Substitutions in a minibinder against a Persicobacter transposase IS200-like domain-containing protein

Target sequence: MGNRVSGVETLTTTMNDKFQNKYRISSPRLKNWDYGRAGAYFITICCHHHRHFFGEVRDSKMYLSTIGQIAQEEWLRTFEMRTDMNLSNDIFIVMPNHFHALISIGENIHNQFPNWEGNQPGSQSNNLPAIIRGFKGAVTSRARKIREDFRWQSRYYDNVVWDPQAFQRIYQYILNNPSKWWTDRFNRKG

Starting binder sequence: MKTEKEKKEEIIDKLFEILSKFKKIINKKIYELEKKGGNGEEIKFLKKILNIFMEIHFELEYELQ

The two are predicted to dock like this:
């Protein structure tokens, strides 16, 4: 039952949100698909205006600023804090102006049974958006003590990872990210 | 009053949003097909399209460096 459901209902959710804003739709009959479902997720979170708050790349190696070190620490802390979500920190990277992670949510008490029957969005605090929101907030709080103008871009981008080849491709992309900073496209296309 | 760099970044950010919307549409279709069963070739094609979109995302990201 719950294991077959993925987080791919985003478009339906977006359309339902528009209807709920313009029409009085009863929530008990609506399905809520959230990113608390078991699966692998590739995320990208950028700094505001793509500013290089997290450090720099030199000689194909990433050198973290103090704020970049905070981002690394807070990502790792996420996995220490959210022990009931069966998370796996598959790989992540802090780059000068953005953050990437490949994170897996396994089966857990919050996603084994559908909770959409609509009385509430069941996993508001136990889903990918909540993880990202907590991470961004913790980094912002610490970073602004060093640089008052630190800011994330408001939106983040995610991809549901459907198969092992895609997972491996993303894993290699993150792993090789510093060495590909400033490289020309010829090296990547072969 | 925007610089050329700021204009480029805005275009790329809009392209990220557009790609995100297309990925969500495709993810929903894959889910629907998986629930029905027996749609392996269509699902395989849709996953291939998602991989193409992921590569476009990577290329756009390099433009923000």
């Amino acid at each position: 039952m719950g294991n077959r459901v993925s987080g791919v209902e985003t478009l339906t959710t977006t359309m339902n949100d528009k209807f709920q804003n313009k029409y009085r739709i009863s929530s008990p009959r609506l399905k809520n698909w959230d990113y608390g479902r078991a699966g692998a997720y590739f995320i990208t979170i950028c700094c505001h205006h793509h500013r290089h708050f997290f450090g720099e790349v030199r000689d194909s190696k990433m050198y973290l600023s103090t704020i970049g070190q905070i981002a690394q620490e807070e990502w790792l802390r996420t996995f220490e804090m959210r022990t009931d979500m069966n998370l796996s920190n598959d790989i992540f990277i802090v780059m000068p102006n953005h953050f990437h992670a490949l994170i897996s949510i396994g089966e857990n008490i919050h996603n084994q049974f559908p909770n959409w029957e609509g009385n509430q969005p069941g996993s508001q605090s136990n889903n990918l958006p909540a993880i990202i929101r907590g991470f961004k907030g913790a980094v912002t709080s610490r970073a602004r003590k060093i640089r008052e103008d630190f800011r994330w871009q408001s939106r983040y981008y995610d991809n549901v990872v459907w198969d092992p080849q895609a997972f491996q491709r993303i894993y290699q992309y993150i792993l090789n990210n510093p060495s590909k900073w400033w490289t020309d496209r010829f090296n990547r296309k072969g | 009053m925007k610089t050329e760099k700021e204009k480029k970044e805005e275009i790329i950010d809009k392209l990220f949003e557009i790609l995100s919307k297309f990925k969500k549409i495709i993810n929903k279709k894959i889910y629907e097909l998986e629930k029905k069963g027996g749609n392996g070739e269509e699902i395989k094609f849709l996953k291939k399209i998602l991989n193409i979109f992921m590569e476009i995302h990577f290329e756009l990201e390099y433009e923000l460096q």

The 65-residue binder has two helices. At the start, its first helix runs from target His50 and Gln153 past Arg155 and Tyr157 to Trp162 and Trp33. Its second returns from target Trp162 across Arg169, Ile170, Phe42 and Tyr173 to His100. All structures and binding effects described here are computed predictions rather than measurements. Each variant is made from, and compared with, the baseline, meaning the best design so far.

1. Q: Binder Asp13, in the first helix, lies against target His50 and hydrogen-bonds to it and to Gln153. Suppose someone swaps in Asp13→Asn. Is that a predicted upgrade for binding? A: No, a large downgrade. The binder can no longer be placed reliably on the target. Asparagine keeps the size of aspartate, which suggests that the negative charge or the hydrogen-bond accepting pattern matters.

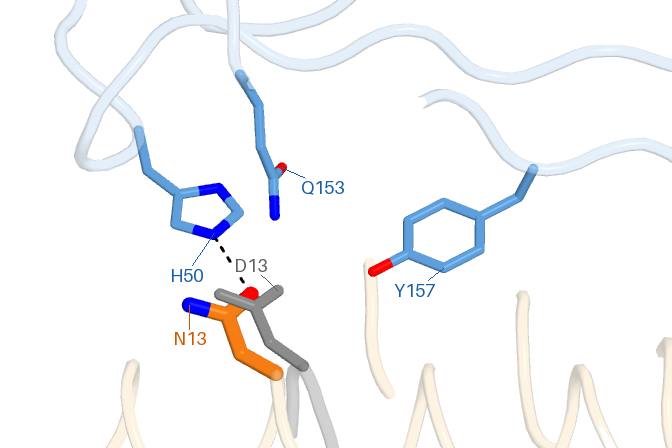
Asp13→Asn, with the old side chain gray, the new one orange, and target His50, Gln153 and Tyr157 blue. Here and below, any dashes link polar atoms that lie close in one sampled model; the description keeps to bonds found in a majority of the models.

2. Q: Binder Lys28, in the first helix, has no lasting contact with the target. Is predicted binding enhanced by the Lys28→Gln variant? A: Yes, enhanced, and it becomes the baseline. The binder shifts, and Gln28 grazes target Asn32 and Trp33. A neutral amide may sit more easily there than a positive charge, though such light contact explains little.

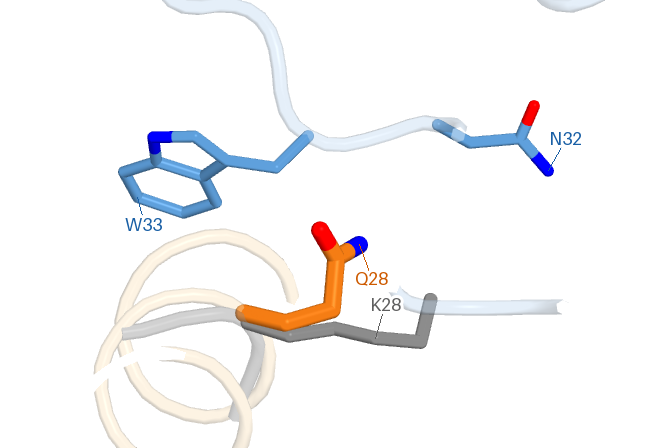
Lys28→Gln beside target Asn32 and Trp33, with the old binder laid onto the new pose.

3. Q: Binder Lys24, in the first helix, brushes target Tyr35 and Asp158, while Glu63, in the second, forms a salt bridge with target Lys189. Which direction does the predicted affinity move with Lys24→Met/Glu63→His? A: Downward. Met24 rests against target Arg29, and His63 finds no steady partner. Losing the salt bridge is a plausible cost, but the effects of the two substitutions cannot be separated.

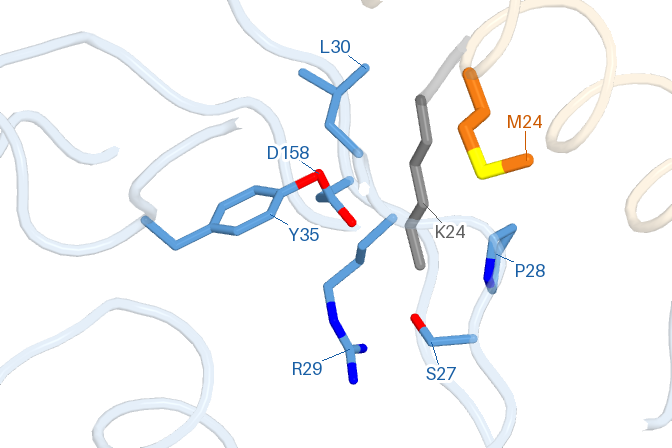
Lys24→Met near target Arg29, Leu30, Tyr35 and Asp158.

4. Q: Binder Glu61, in the second helix, hydrogen-bonds to target His98, His100 and Tyr173. Would swapping in Glu61→His be an upgrade for modelled binding? A: No, a large downgrade. His61 still lies against the target histidines, but the hydrogen bonds disappear and the binder shifts, with its Gln65 now touching target His98. The ring probably cannot reproduce the bonding geometry of a carboxylate.

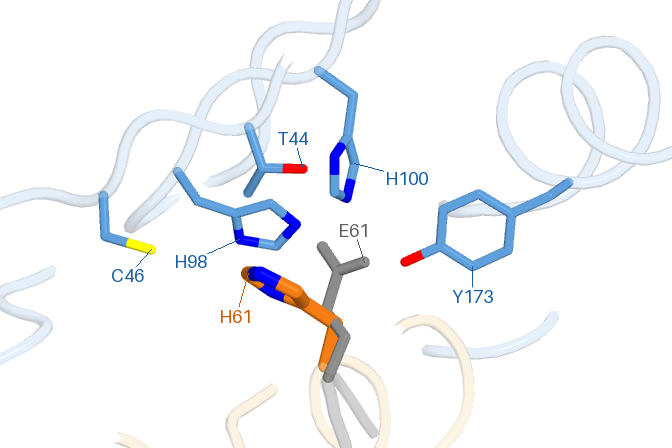
Glu61→His among target His98, His100 and Tyr173.

5. Q: Binder Met54, in the second helix, nestles against target Arg169 and Ile170. Is computed binding enhanced by the Met54→Phe variant? A: No, greatly diminished. No dependable bound arrangement emerges, so there are no new contacts to read. A rigid aromatic ring may not fit a space that flexible methionine can adapt to.

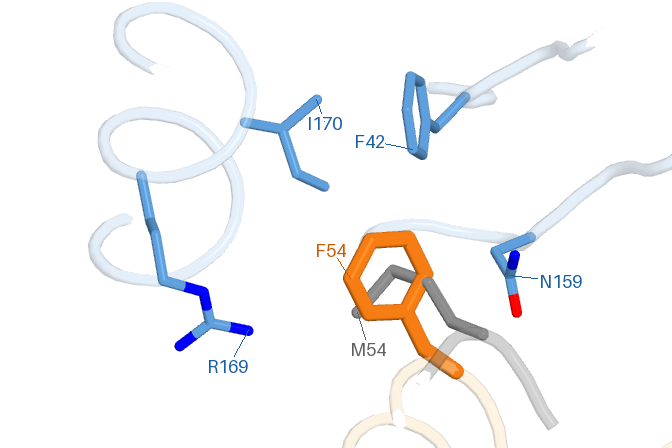
Met54→Phe with target Phe42, Asn159, Arg169 and Ile170.

6. Q: Binder Lys35, late in the first helix, makes no consistent target contact. Which direction does the expected affinity move with Lys35→Val? A: Nowhere; it stays about level, and the baseline keeps lysine. The binder shifts and Val35 meets target Gln20 and Arg24. These contacts apparently add little, a reminder that touching more of the target need not improve a design.

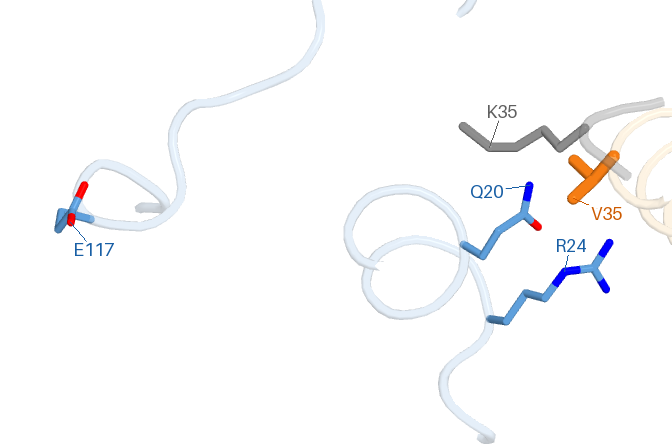
Lys35→Val near target Gln20, Arg24 and Glu117.

7. Q: Binder Glu17, in the first helix, forms a salt bridge with target Arg155. Suppose someone swaps in Glu17→Asp. Is that a predicted upgrade for binding? A: No, more of a wash, so glutamate stays. Asp17 keeps the salt bridge, lies against Arg155 and hydrogen-bonds to target Tyr157. Either length of acid seems able to serve this arginine.

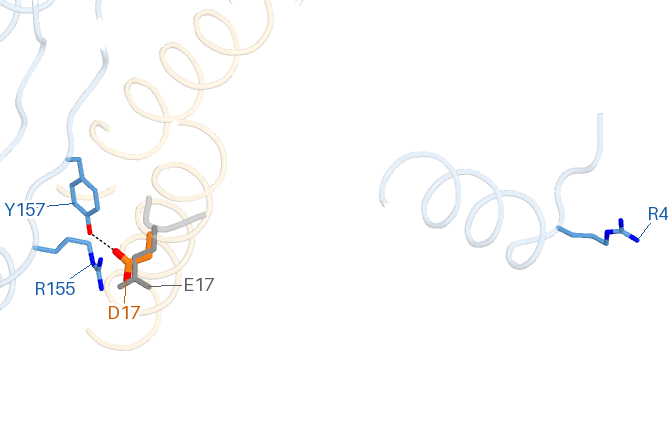
Glu17→Asp with target Arg4, Arg155 and Tyr157.

8. Q: Binder Ser20, in the first helix, sits against target Tyr157. Is modelled binding enhanced by the Ser20→Glu variant? A: No, sharply diminished. Glu20 still touches Tyr157, and binder Gln65 gains contact with target His98, but the new carboxylate lies close to target Asp158. Repulsion between the negative charges is the likely problem.

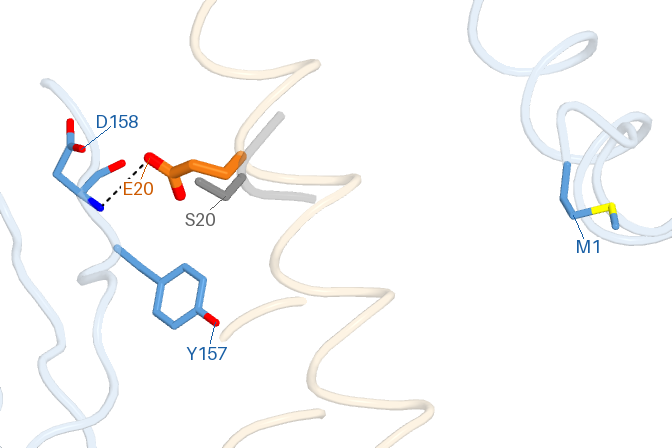
Ser20→Glu beside target Tyr157 and Asp158.

9. Q: Binder Ile25, in the first helix, touches the target's own Ile25 and Leu30, while binder Phe58, in the second, rests on target Phe42, Arg169 and Tyr173. Which direction does the predicted affinity move with Ile25→Val/Phe58→Met? A: Upward, and both substitutions enter the baseline. In the shifted complex, Val25 has no steady contact, and Met58 lies on target Phe42, Ile170 and Tyr173. Binder Met54 also reaches target Phe42 and Asn159, and the Gln65 backbone hydrogen-bonds to target His52. Flexible methionine may let the helix settle into this hydrophobic patch, although neither substitution can be credited alone.

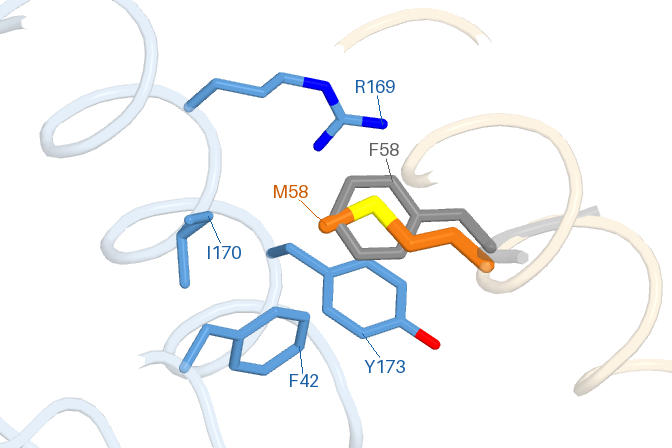
Phe58→Met among target Phe42, Arg169, Ile170 and Tyr173.

10. Q: Binder Glu32, in the first helix, has no regular target partner, whereas Glu61 hydrogen-bonds to target His98, His100 and Tyr173. Would swapping in Glu32→Asp/Glu61→Asn be an upgrade for computed binding? A: No, a downgrade. Asp32 remains unengaged, and Asn61 keeps the hydrogen bonds but loses close packing with the histidines. Binder Tyr62 gains contact with target Tyr173, while Ser20 leaves target Tyr157. The length and charge of Glu61 may both matter, but an effect of Asp32 cannot be excluded.

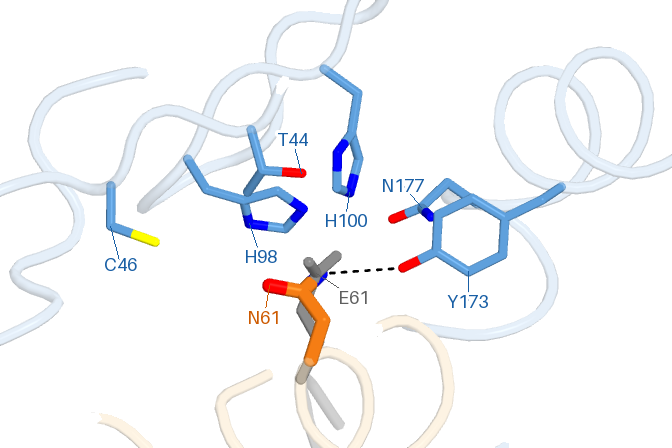
Glu61→Asn with target His98, His100, Tyr173 and Asn177.

11. Q: Binder Lys47, in the second helix, lies against target Trp162. Is predicted binding enhanced by the Lys47→Glu variant? A: No, greatly diminished. The binder's placement becomes uncertain, so any explanation is tentative. Lysine's long chain and positive charge suit an aromatic face, whereas glutamate suits it less and might be repelled by nearby target Asp163.

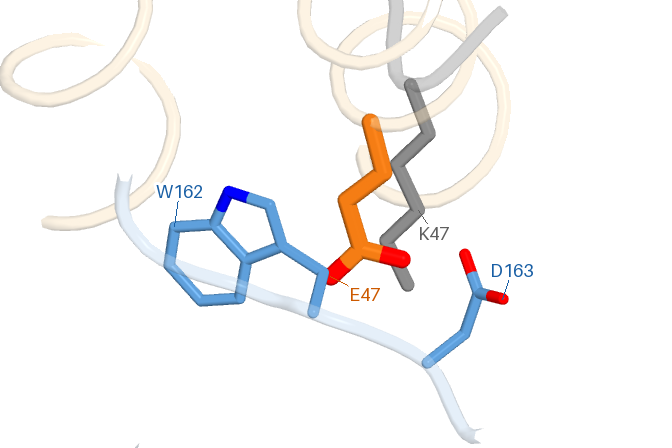
Lys47→Glu beside target Trp162 and Asp163.

12. Q: Binder Tyr62, late in the second helix, leans on target Lys180. Which direction does the modelled affinity move with Tyr62→Trp? A: Downward. Trp62 spreads across target Tyr173, Asn177, Lys180 and Trp181, but the binder's Gln65 backbone loses its hydrogen bond to target His52. The larger ring may displace the binder's tail at a cost that outweighs the added contact.

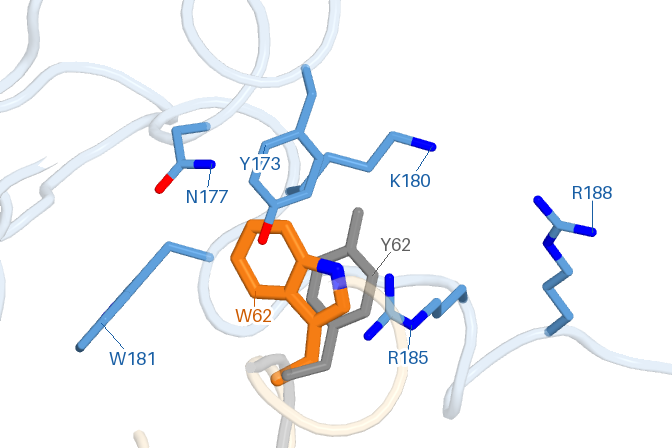
Tyr62→Trp among target Tyr173, Asn177, Lys180 and Trp181.

13. Q: Binder Phe16, in the first helix, rests against target Tyr157. Suppose someone swaps in Phe16→Ser. Is that an expected upgrade for binding? A: No, a large downgrade. Ser16 still touches Tyr157, but binder Glu61 loses its hydrogen bonds to target His98 and His100. New contacts from binder Asn51, Glu55 and His57 do not compensate. The phenyl ring probably supplies hydrophobic bulk that helps seat both helices.

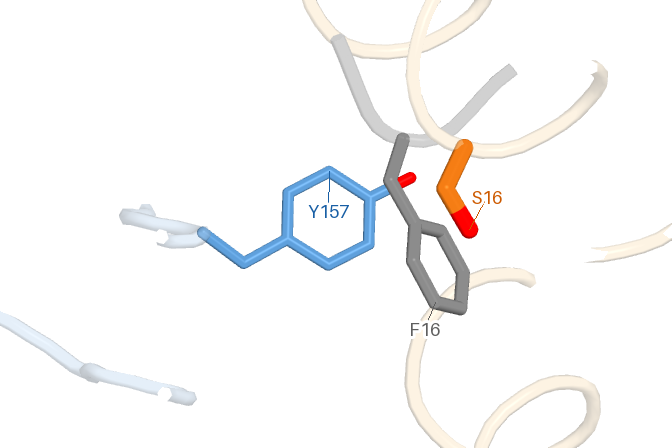
Phe16→Ser beside target Tyr157.

14. Q: Binder Lys23, in the first helix, hydrogen-bonds to target Asn159 and the backbone of Asp158. Is computed binding enhanced by the Lys23→Arg variant? A: No, essentially unaltered, and lysine stays. Arg23 keeps the backbone bond and touches Asn159 without bonding to it, while binder Met54 loses contact with target Phe42 and Asn159. Either long, positive hydrogen-bond donor appears acceptable.

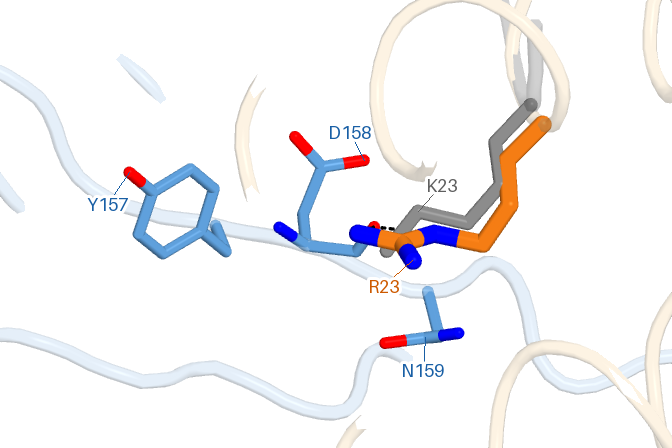
Lys23→Arg with target Tyr157, Asp158 and Asn159.

15. Q: Binder Glu55, in the second helix, forms a salt bridge with target Arg169. Which direction does the predicted affinity move with Glu55→Trp? A: Steeply downward. Trp55 lies against Arg169 but cannot pair with its charge. The binder shifts, gaining contacts with target Trp116 and Asp163, while its Asn27 leaves target Val160 and its Glu61 leaves target His98. Lost charge and added bulk probably both contribute.

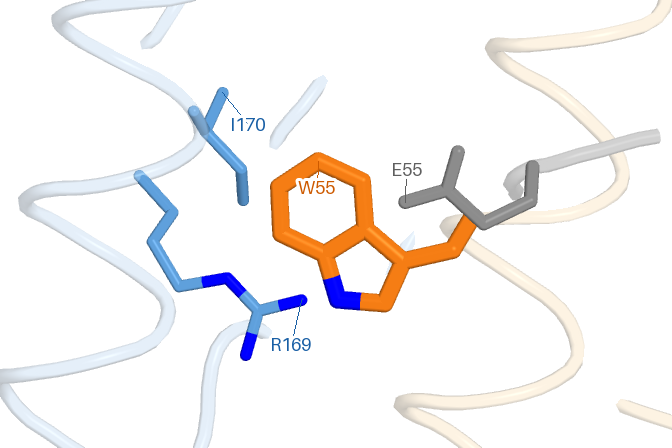
Glu55→Trp beside target Arg169 and Ile170.

16. Q: Binder Lys24 makes only glancing contact with target Tyr35 and Asp158. Would swapping in Lys24→Pro be an upgrade for modelled binding? A: Yes, an upgrade, and it joins the baseline. Pro24 fits against target Asn32 and Tyr35, and its backbone hydrogen-bonds to that of target Trp33. Binder His57 also gains contact with target Thr44. Proline usually disrupts helices, but here its compact ring, perhaps with a local bend, may let the first helix approach the target loop more closely.

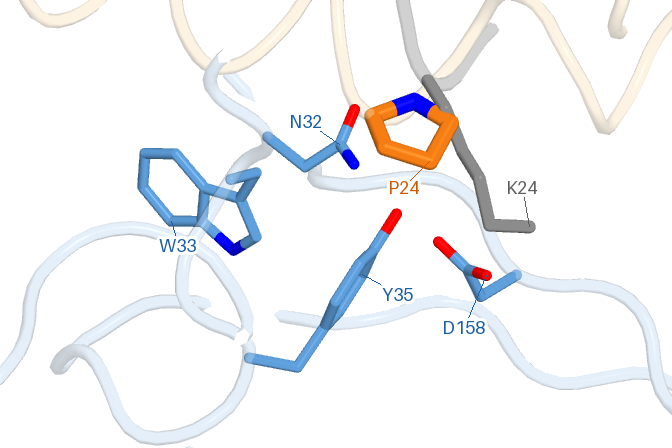
Lys24→Pro with target Asn32, Trp33, Tyr35 and Asp158.

17. Q: Binder Asn27, in the first helix, sits among target Trp33, Val160 and Trp162 and hydrogen-bonds to the last. Is predicted binding enhanced by the Asn27→Phe variant? A: No, greatly diminished. Phe27 touches Val160 and Trp162 without the hydrogen bond. The binder shifts, and although its second helix gains contacts, Pro24 loses its links to target Trp33 and Tyr35, and Val25 loses a contact with target Leu30. Despite its hydrophobic surroundings, this spot seems to need a small polar group, and the ring may push the target loop away.

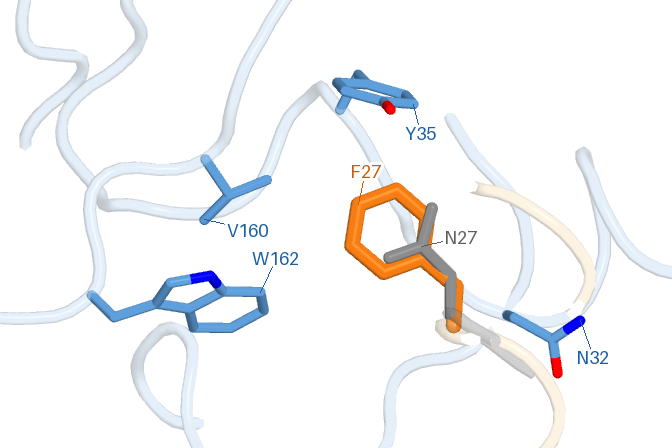
Asn27→Phe near target Asn32, Tyr35, Val160 and Trp162, with the old binder laid onto the new pose.

18. Q: Binder Asp13 still hydrogen-bonds to target His50 and Gln153. Which direction does the computed affinity move with Asp13→Gln? A: Steeply downward. Gln13 only skims those partners, and farther along the helix, binder Pro24 and Val25 lose contacts with target Trp33, Tyr35 and Leu30. Since asparagine also fares badly, loss of the carboxylate is a likelier cause than extra length alone.

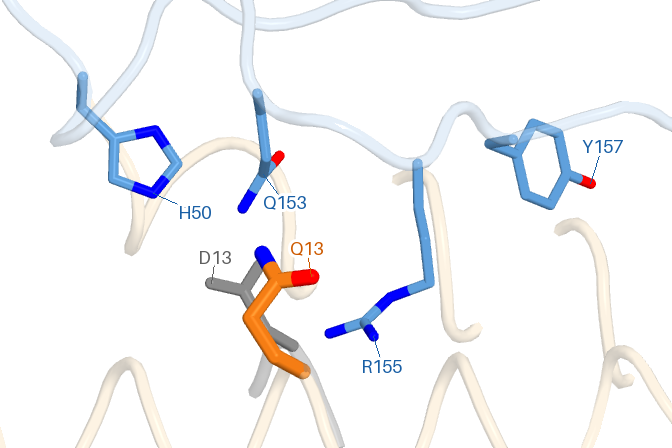
Asp13→Gln with target His50, Gln153, Arg155 and Tyr157.

The best design overall is variant 16, which carries Lys24→Pro/Ile25→Val/Lys28→Gln/Phe58→Met. It is predicted to bind far better than the starting design, and its interface is modelled with confidence.

Final binder sequence: MKTEKEKKEEIIDKLFEILSKFKPVINQKIYELEKKGGNGEEIKFLKKILNIFMEIHMELEYELQ

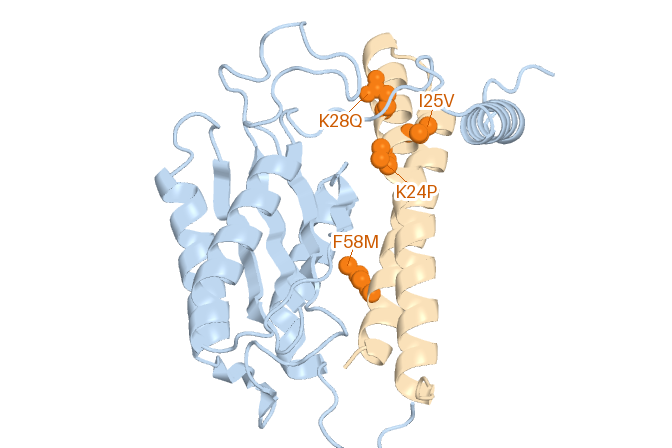
The whole final complex, with the target pale blue, the binder pale orange, and side chains that differ from the start as orange spheres.

The predictions favor a binder anchored by well-placed acids: Asp13 at target His50 and Gln153, Glu61 at target His98, His100 and Tyr173, and Glu55 opposite target Arg169. Either acid serves at binder position 17, facing target Arg155, and either lysine or arginine at position 23, facing the backbone of target Asp158.

For packing, they favor aromatic Phe16 on target Tyr157, long, positive Lys47 on target Trp162, and flexible Met54 and Met58 over target Phe42, Ile170 and Tyr173, though Met58 is tested only together with Val25. Along the target loop from Leu30 to Arg37, they favor compact or neutral polar side chains: Pro24, Asn27, which also hydrogen-bonds to target Trp162, and Gln28, which hydrogen-bonds to target Arg37 in the final model.

The predictions argue against replacing the acids at binder positions 13, 55 and 61, introducing negative charge at 20 or 47, shrinking Phe16 to serine, and placing bulkier rings at 27, 54 or 62. On this target, they reward matched charge and shape more than added bulk.